# Fitting a minibinder to a GntR-type protein

The surface our binder covered was mostly helical, edged with loops, and mixed small hydrophobic patches with charged side chains. It belonged to an HTH gntR-type domain-containing protein, and the binder was a two-helix design of 63 residues.

The target sequence: MGPLREQFPPVAISKRAAQVLRAEIAEGVHRPGDRLIEAAVGEELGISRNTVREAFAELEAERLIVRAPHRGVFVAQPGRDDVRDVYALRRVVEVGAVLTGPDTTAVARAREAVEEAVAARARGDMAALGSANNHFHRAVVAMAASSRLDATMEHVLAEMRLLFLSPTTREDFHLGFVDANGAICAALERDRRQEAADLLAAYLDRAERALLDMTG

The starting binder: MAEVMLIIIERLVKNYEKALEKAKSPEEIEKVVKRYGSLLKSALRPYRLEVEAEERRRRRRRR

A model of the two together, with the target as the first chain:
Amino acid sequence: MGPLREQFPPVAISKRAAQVLRAEIAEGVHRPGDRLIEAAVGEELGISRNTVREAFAELEAERLIVRAPHRGVFVAQPGRDDVRDVYALRRVVEVGAVLTGPDTTAVARAREAVEEAVAARARGDMAALGSANNHFHRAVVAMAASSRLDATMEHVLAEMRLLFLSPTTREDFHLGFVDANGAICAALERDRRQEAADLLAAYLDRAERALLDMTG
Amino acid sequence: MAEVMLIIIERLVKNYEKALEKAKSPEEIEKVVKRYGSLLKSALRPYRLEVEAEERRRRRRRR
Repeated sequence: MGPLREQFPPVAISKRAAQVLRAEIAEGVHRPGDRLIEAAVGEELGISRNTVREAFAELEAERLIVRAPHRGVFVAQPGRDDVRDVYALRRVVEVGAVLTGPDTTAVARAREAVEEAVAARARGDMAALGSANNHFHRAVVAMAASSRLDATMEHVLAEMRLLFLSPTTREDFHLGFVDANGAICAALERDRRQEAADLLAAYLDRAERALLDMTG
Repeated sequence: MAEVMLIIIERLVKNYEKALEKAKSPEEIEKVVKRYGSLLKSALRPYRLEVEAEERRRRRRRR
């Protein structure tokens, strides 16, 4: 196949650039407070500075970056109120997907994420463990078979990664949740939806409390 | 959709080649490889998810 001959509209390109940067945040490539440089992003992605600015505007609206006048653009540093707000969203969306989601093929992806977490734990790789946790909860929401919920979850997962990478959060935070993710997955594999929902709700309560205790 | 994300991936590959041509030391080469490997990984995830979502929508519409 030869190279593509036609350019797509700048709006479509800026949305895809935002998706790339959001995925980088969710995977832990950028830490809270890191500076993002428009020229460098544009050079790397092969897009104009105007397109980068449009992508940054989308990420800013999602609270993943902040602009500091005369100082530049920085990856956001979510706080205690953001923890409470994000977990409120997660309780509604994730538990709802478990209880009512029609797409059981997503459960296989949840199992893959649990296996990824087990492997990461075995080798002591905390960054990989954080990524596996995101992949698990993404798969849970995918059960709802809604592209709108999938998109919402991508925003949530990026913000969650920033919360977990906060200097006040223990690096090994996710270690205590691997077995809980496994139990939720096992209940889903047995089509025990109410059991999975109850385990997930308890999981989310425990995780929120732990994060709030760490941030004081 | 998926086609626009493929354009981004192709641009990343082109820019990776250019960055390697400009690298003047083993340290610079390693930095380029590491950075573009990370970027490509991050670009491929949304692409794969979108392709899977499109396939699911096509199957539902044919039922």

Every structure and outcome here came from a computed prediction of the interface, and none was measured. A script chose the mutations, applying each step to the running best.

## 1. Position 11

We began with R to N at position 11, in the first helix, where arginine hydrogen-bonded to the backbone of target G46. With this mutation introduced, the predicted verdict for binding was a large improvement. Asparagine bonded to the backbones of both target L45 and G46, suggesting that a short amide fitted this helix end better. It was carried forward.

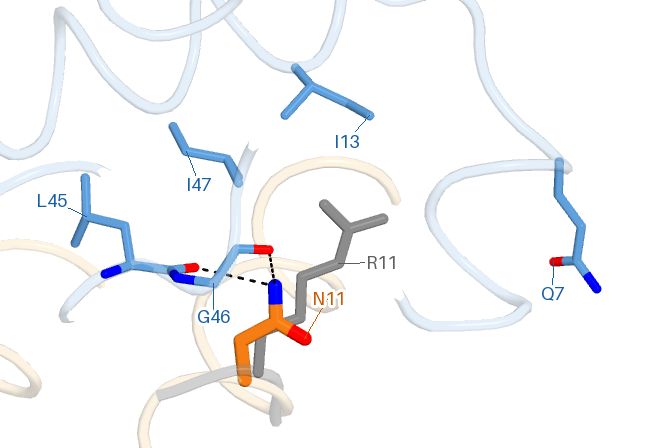
R to N at position 11, with the old side chain gray, the new one orange, and target residues including L45 and G46 blue. Here and below, any dashes link polar atoms that lie close in one sampled model; the text counts only contacts that most of the models share.

## 2. Position 8

Next came I to L at position 8, which lay against target R16 and A17. Compared with the running best, this binder showed a loss of predicted affinity. Leucine kept both partners, so the contacts offered no clear explanation.

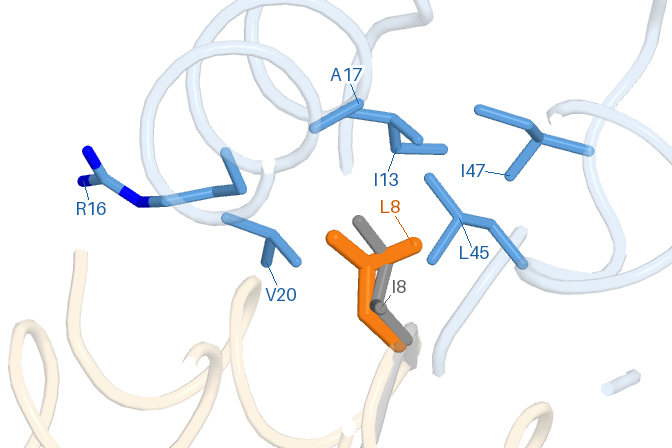
I to L at position 8, beside target R16, A17 and V20.

## 3. Positions 3, 49 and 50

This step combined E to D at position 3, L to F at position 49 and E to R at position 50. The originals respectively touched target F8, grazed E154 and salt-bridged R16. The variant's computed affinity decreased. Binder D3 now paired with target R16, but F49 found no steady partner and R50 brought positive charge near that same arginine, a plausible cost.

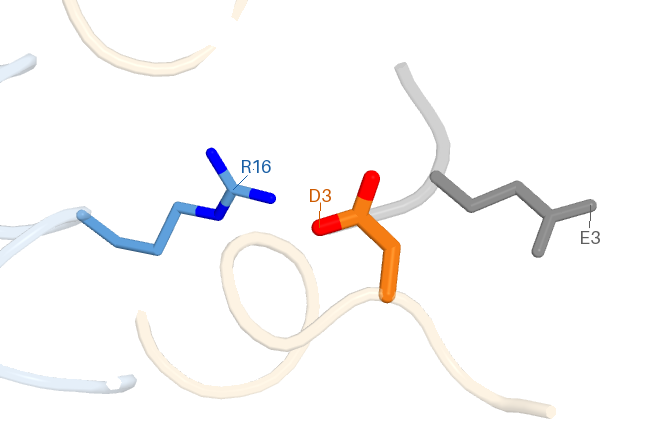
E to D at position 3 near target R16, with the old binder laid onto the new pose.

## 4. Positions 5, 43 and 56

Here we had M to W at position 5, A to N at position 43 and R to N at position 56. Methionine had covered target R16, Q19 and V20, alanine had brushed V20, and arginine had paired with D150. When it came to this trio, modelled binding got far worse. The binder could not be reliably placed; crowding by tryptophan or the missing salt bridge may have contributed.

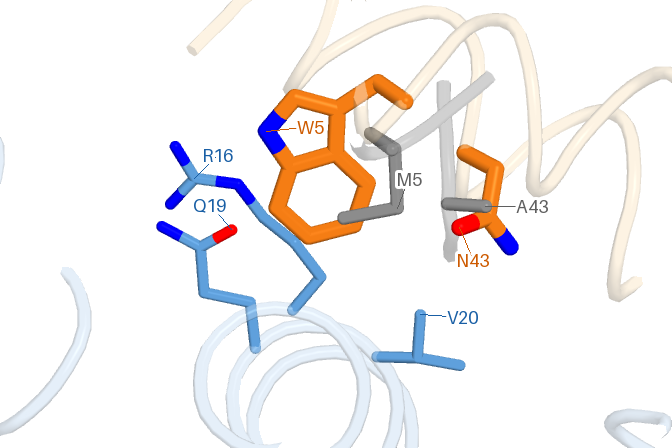
M to W at position 5 and A to N at position 43, laid onto the earlier pose near target R16, Q19 and V20.

## 5. Positions 1, 35 and 56

Then came M to E at position 1, R to E at position 35 and R to L at position 56. Binder M1 bonded through its backbone to target R16, R35 paired with target E24 and E44, and R56 with target D150. The combination seemed highly unfavorable to predicted binding. No dependable arrangement emerged, perhaps because acidic target residues lost their partners and faced a new negative charge.

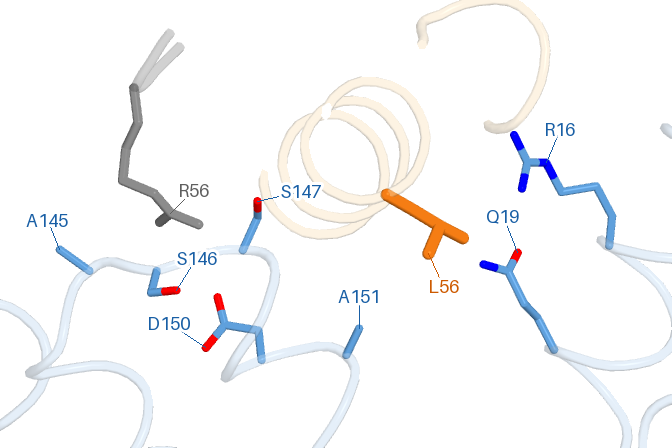
R to L at position 56, laid onto the earlier pose near target A145, S147 and D150.

## 6. Positions 35 and 43

R to K at position 35 came with A to L at position 43. Arginine had bridged target E24 and E44, while alanine just reached target V20. Introduced into the running best, the pair produced a large loss in computed binding. The complex was too uncertain to read, though lysine's shorter reach and leucine's bulk were both suspects.

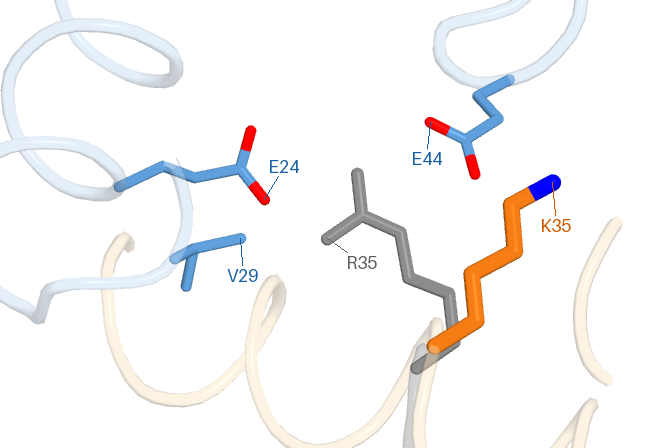
R to K at position 35, laid onto the earlier pose near target E24, V29 and E44.

## 7. Positions 8 and 59

I to L at position 8, against target R16 and A17, returned alongside R to A at position 59, which had no steady partner. The predicted verdict was impaired binding. Neither position changed its contacts, leaving the cause unclear, although the result echoed leucine alone.

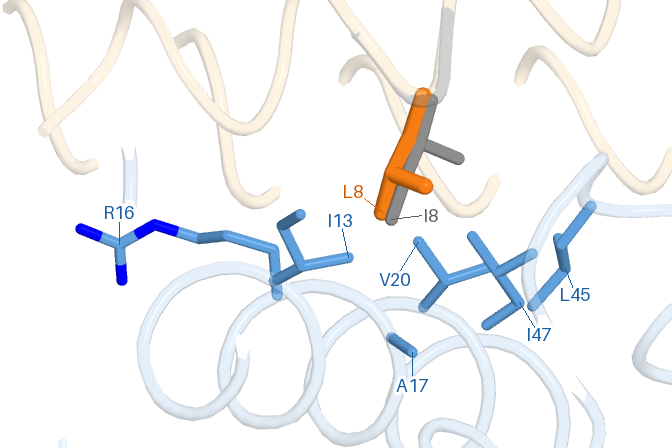
I to L at position 8, among target I13, R16 and A17.

## 8. Positions 1, 45 and 49

This step made M to G at position 1, R to Q at position 45 and L to M at position 49. The originals respectively bonded through the backbone to target R16, leaned on R138 and grazed E154. Against the running best, this binder showed a gain in expected affinity.

Glycine kept the backbone bond, glutamine met target R138 without a like charge, and methionine lay across target D150 and E154. Less repulsion and fuller packing were both plausible reasons. All three mutations were carried forward.

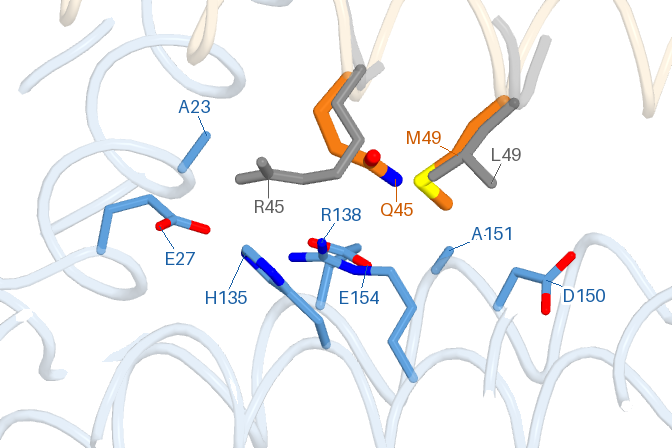
R to Q at position 45 and L to M at position 49, near target R138, D150 and E154.

## 9. Position 49

M to N at position 49 replaced the side chain spanning target D150 and E154. The variant's predicted affinity fell. Asparagine only skimmed target E154, suggesting that a long, flexible, nonpolar chain better reached the carbon portions of these acidic residues.

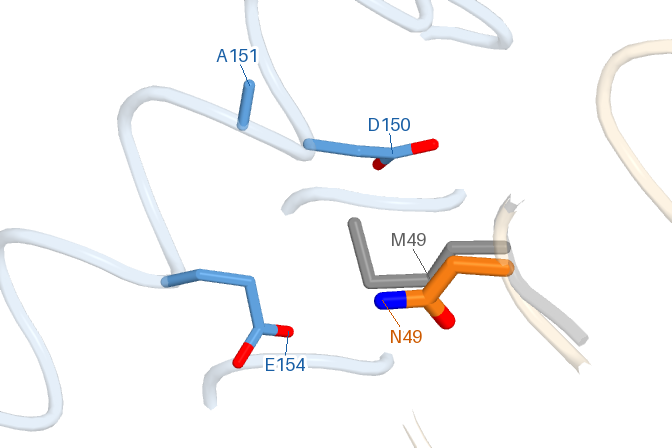
M to N at position 49, beside target D150, A151 and E154.

## 10. Positions 7 and 46

Next were I to M at position 7, which touched target F8, and P to V at position 46, which touched target Q19. With this pair, modelled binding got better. Methionine added target I13 and valine added target V20. Either hydrophobic contact could have helped, as could removing proline from a helix. Both mutations joined the running best.

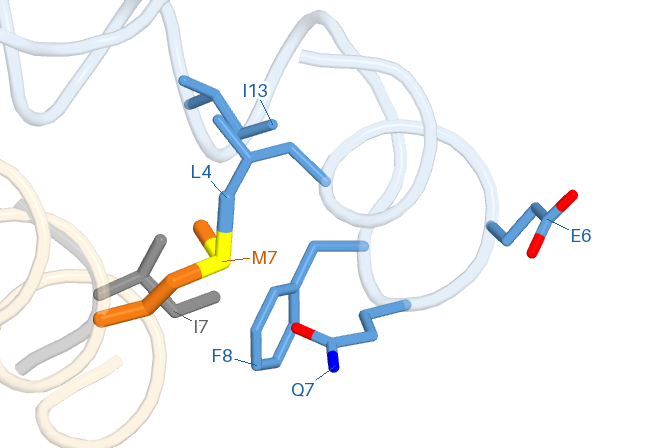
I to M at position 7, near target F8 and I13.

## 11. Positions 11, 35 and 36

We then saw N to I at position 11, R to Y at position 35 and Y to N at position 36. Asparagine had bonded to target L45 and G46, arginine had paired with E24 and E44, and tyrosine had rested on E44. The set appeared strongly unfavorable to computed binding. No trustworthy placement resulted, possibly because both side-chain hydrogen bonds and salt bridges were sacrificed.

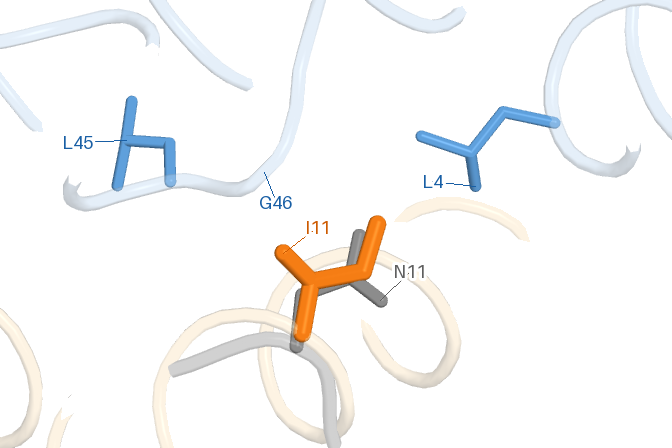
N to I at position 11, laid onto the earlier pose near target L45 and G46.

## 12. Positions 1, 5 and 11

G to M at position 1 accompanied M to Q at position 5 and N to Q at position 11. Glycine had bonded to target R16, methionine had covered R16 and V20, and asparagine had held the L45 and G46 backbones. Together, the mutations produced a large loss in predicted binding.

Binder M1 kept its bond, but Q5 lost target V20, and Q11 touched target G46 without either hydrogen bond. The longer amide may have overshot, though it was not tested alone.

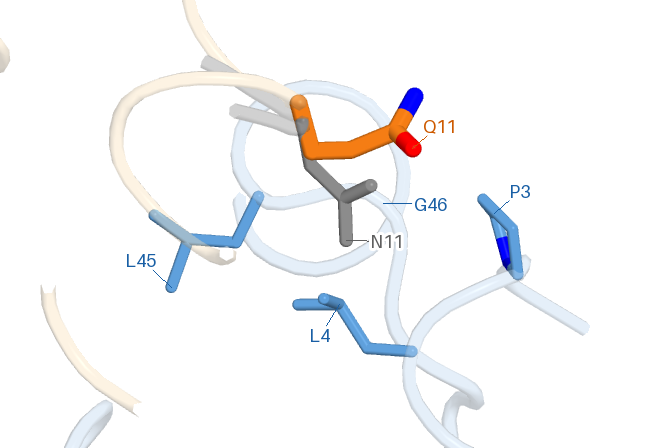
N to Q at position 11, beside target L4, L45 and G46.

## 13. Position 12

L to A at position 12 shortened a side chain resting on target L45. The computed verdict for binding was essentially no change, and the running best kept leucine. Alanine merely brushed target E44, so the original contact probably contributed little.

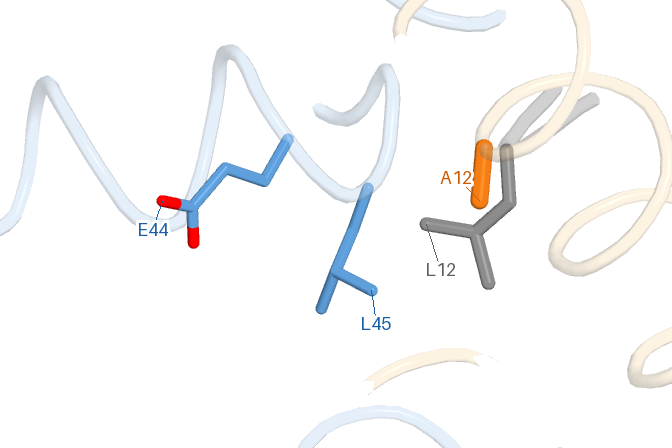
L to A at position 12, near target E44 and L45.

## 14. Positions 35 and 45

R to K at position 35 reappeared with Q to D at position 45. Arginine had bridged target E24 and E44; glutamine had lightly touched target A23, E27, R138 and E154. Relative to the running best, this binder showed lower predicted affinity. Lysine held only target E44, and aspartate sat near the like-charged target E27. Either could have outweighed a new salt bridge from binder K41 to target E27.

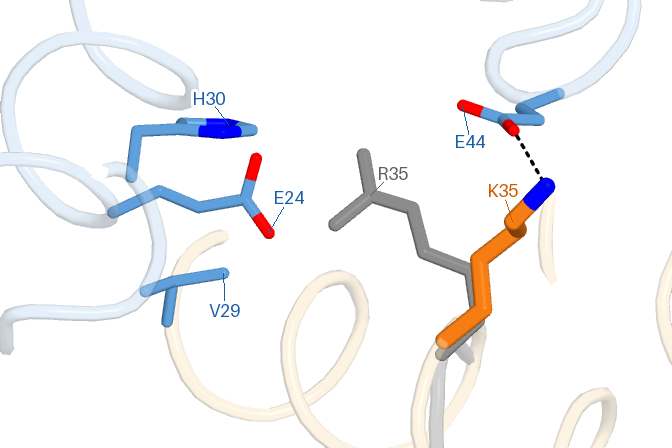
R to K at position 35, near target E24, H30 and E44.

## 15. Positions 11 and 42

N to H at position 11 came with S to M at position 42. Asparagine had bonded to target L45 and G46, and serine had skimmed target V20, A23 and E24. The variant's modelled affinity decreased. Methionine settled against target A23, E24 and E27, while histidine reached target R5 and kept the G46 bond. Losing the bond to target L45 may have cost more than the packing gained.

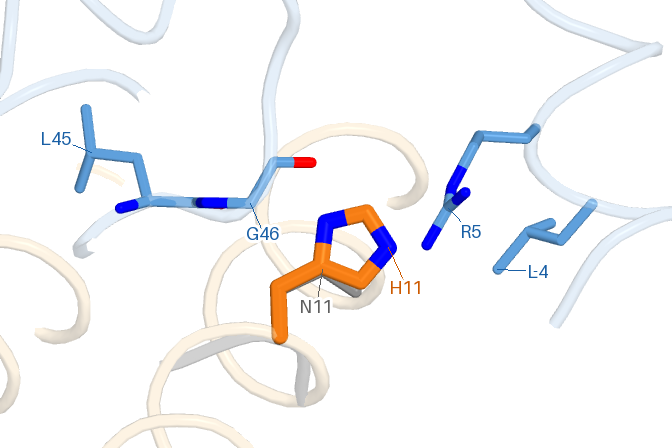
N to H at position 11, beside target R5, L45 and G46.

## 16. Positions 38, 45 and 50

This step brought S to N at position 38, Q to A at position 45 and E to Q at position 50. Serine had bonded to target E24, glutamine had made glancing contacts, and glutamate had engaged target R16 and Q19. Here, predicted binding stayed about where it was, and nothing was carried forward.

Binder N38 touched target V29, A45 had no steady partner, and Q50 hydrogen-bonded to target R16. That bond may have stood in for the salt bridge.

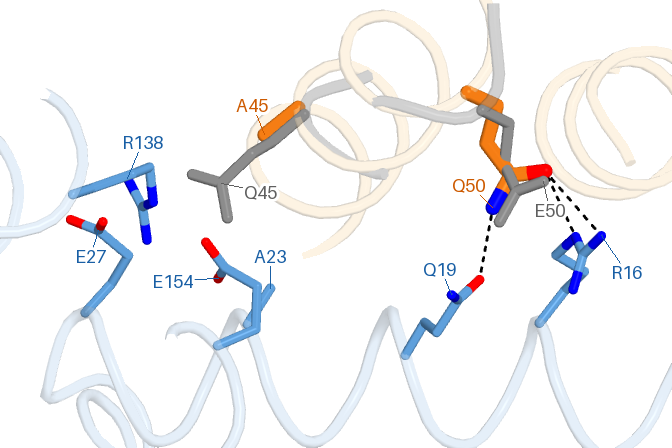
E to Q at position 50 and Q to A at position 45, near target R16, Q19, E27 and R138.

## 17. Positions 4 and 56

V to G at position 4 was paired with R to H at position 56. Valine had nestled among target F8, A12, I13 and R16; arginine had engaged target A145, S147 and D150. The pair seemed unfavorable to computed binding. Glycine scarcely reached target I13 and R16, and histidine held no steady contact, so either loss could have been responsible.

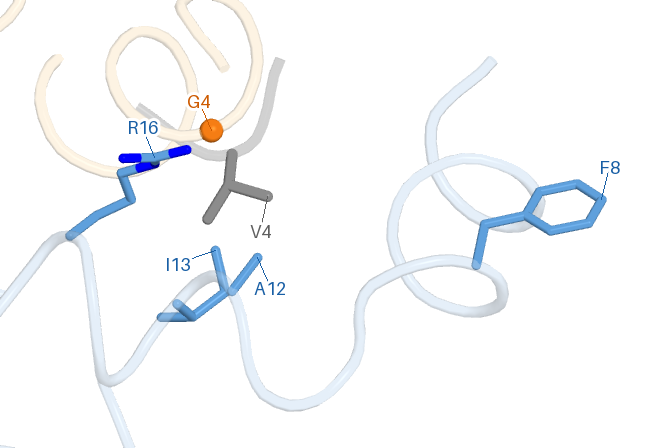
V to G at position 4, among target F8, A12, I13 and R16.

## What this target wanted

The overall best was the design from step 10, predicted to bind far better than the start, with a confidently modelled interface. Its new residues were G1, M7, N11, Q45, V46 and M49.

Its sequence: GAEVMLMIIENLVKNYEKALEKAKSPEEIEKVVKRYGSLLKSALQVYRMEVEAEERRRRRRRR

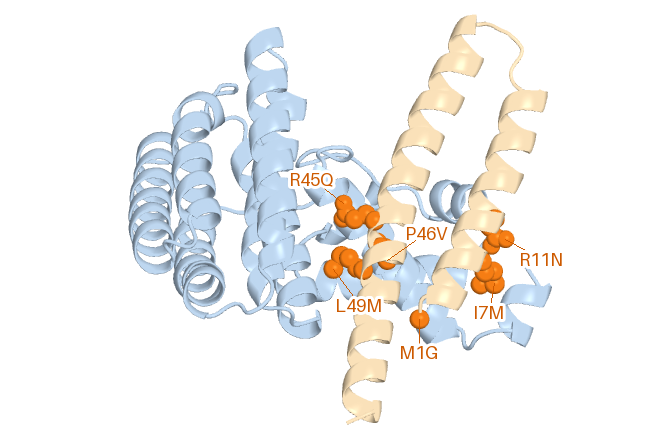
The whole final complex, with the target pale blue, the binder pale orange and side chains differing from the start as orange spheres.

Along the binder's first helix, the predictions most clearly favored asparagine at position 11, bonding to the target backbone at L45 and G46. They also favored a hydrophobic face of V4, M5, M7 and I8 against target F8, I13, R16 and V20, though of these only isoleucine's advantage over leucine was isolated.

Along the second helix, they favored methionine at position 49 across target D150 and E154. Combined mutations also pointed to valine at position 46, a neutral residue at position 45, and arginines at positions 35 and 56, the former facing target E24 and E44 and the latter D150. Binder positions 12 and 38 appeared more forgiving.

The predictions argued against replacing binder N11 or putting a short polar residue at position 49. More tentatively, they discouraged stripping the hydrophobic face, enlarging binder A43, giving up either arginine, or placing like charges beside target R16, E27 or R138.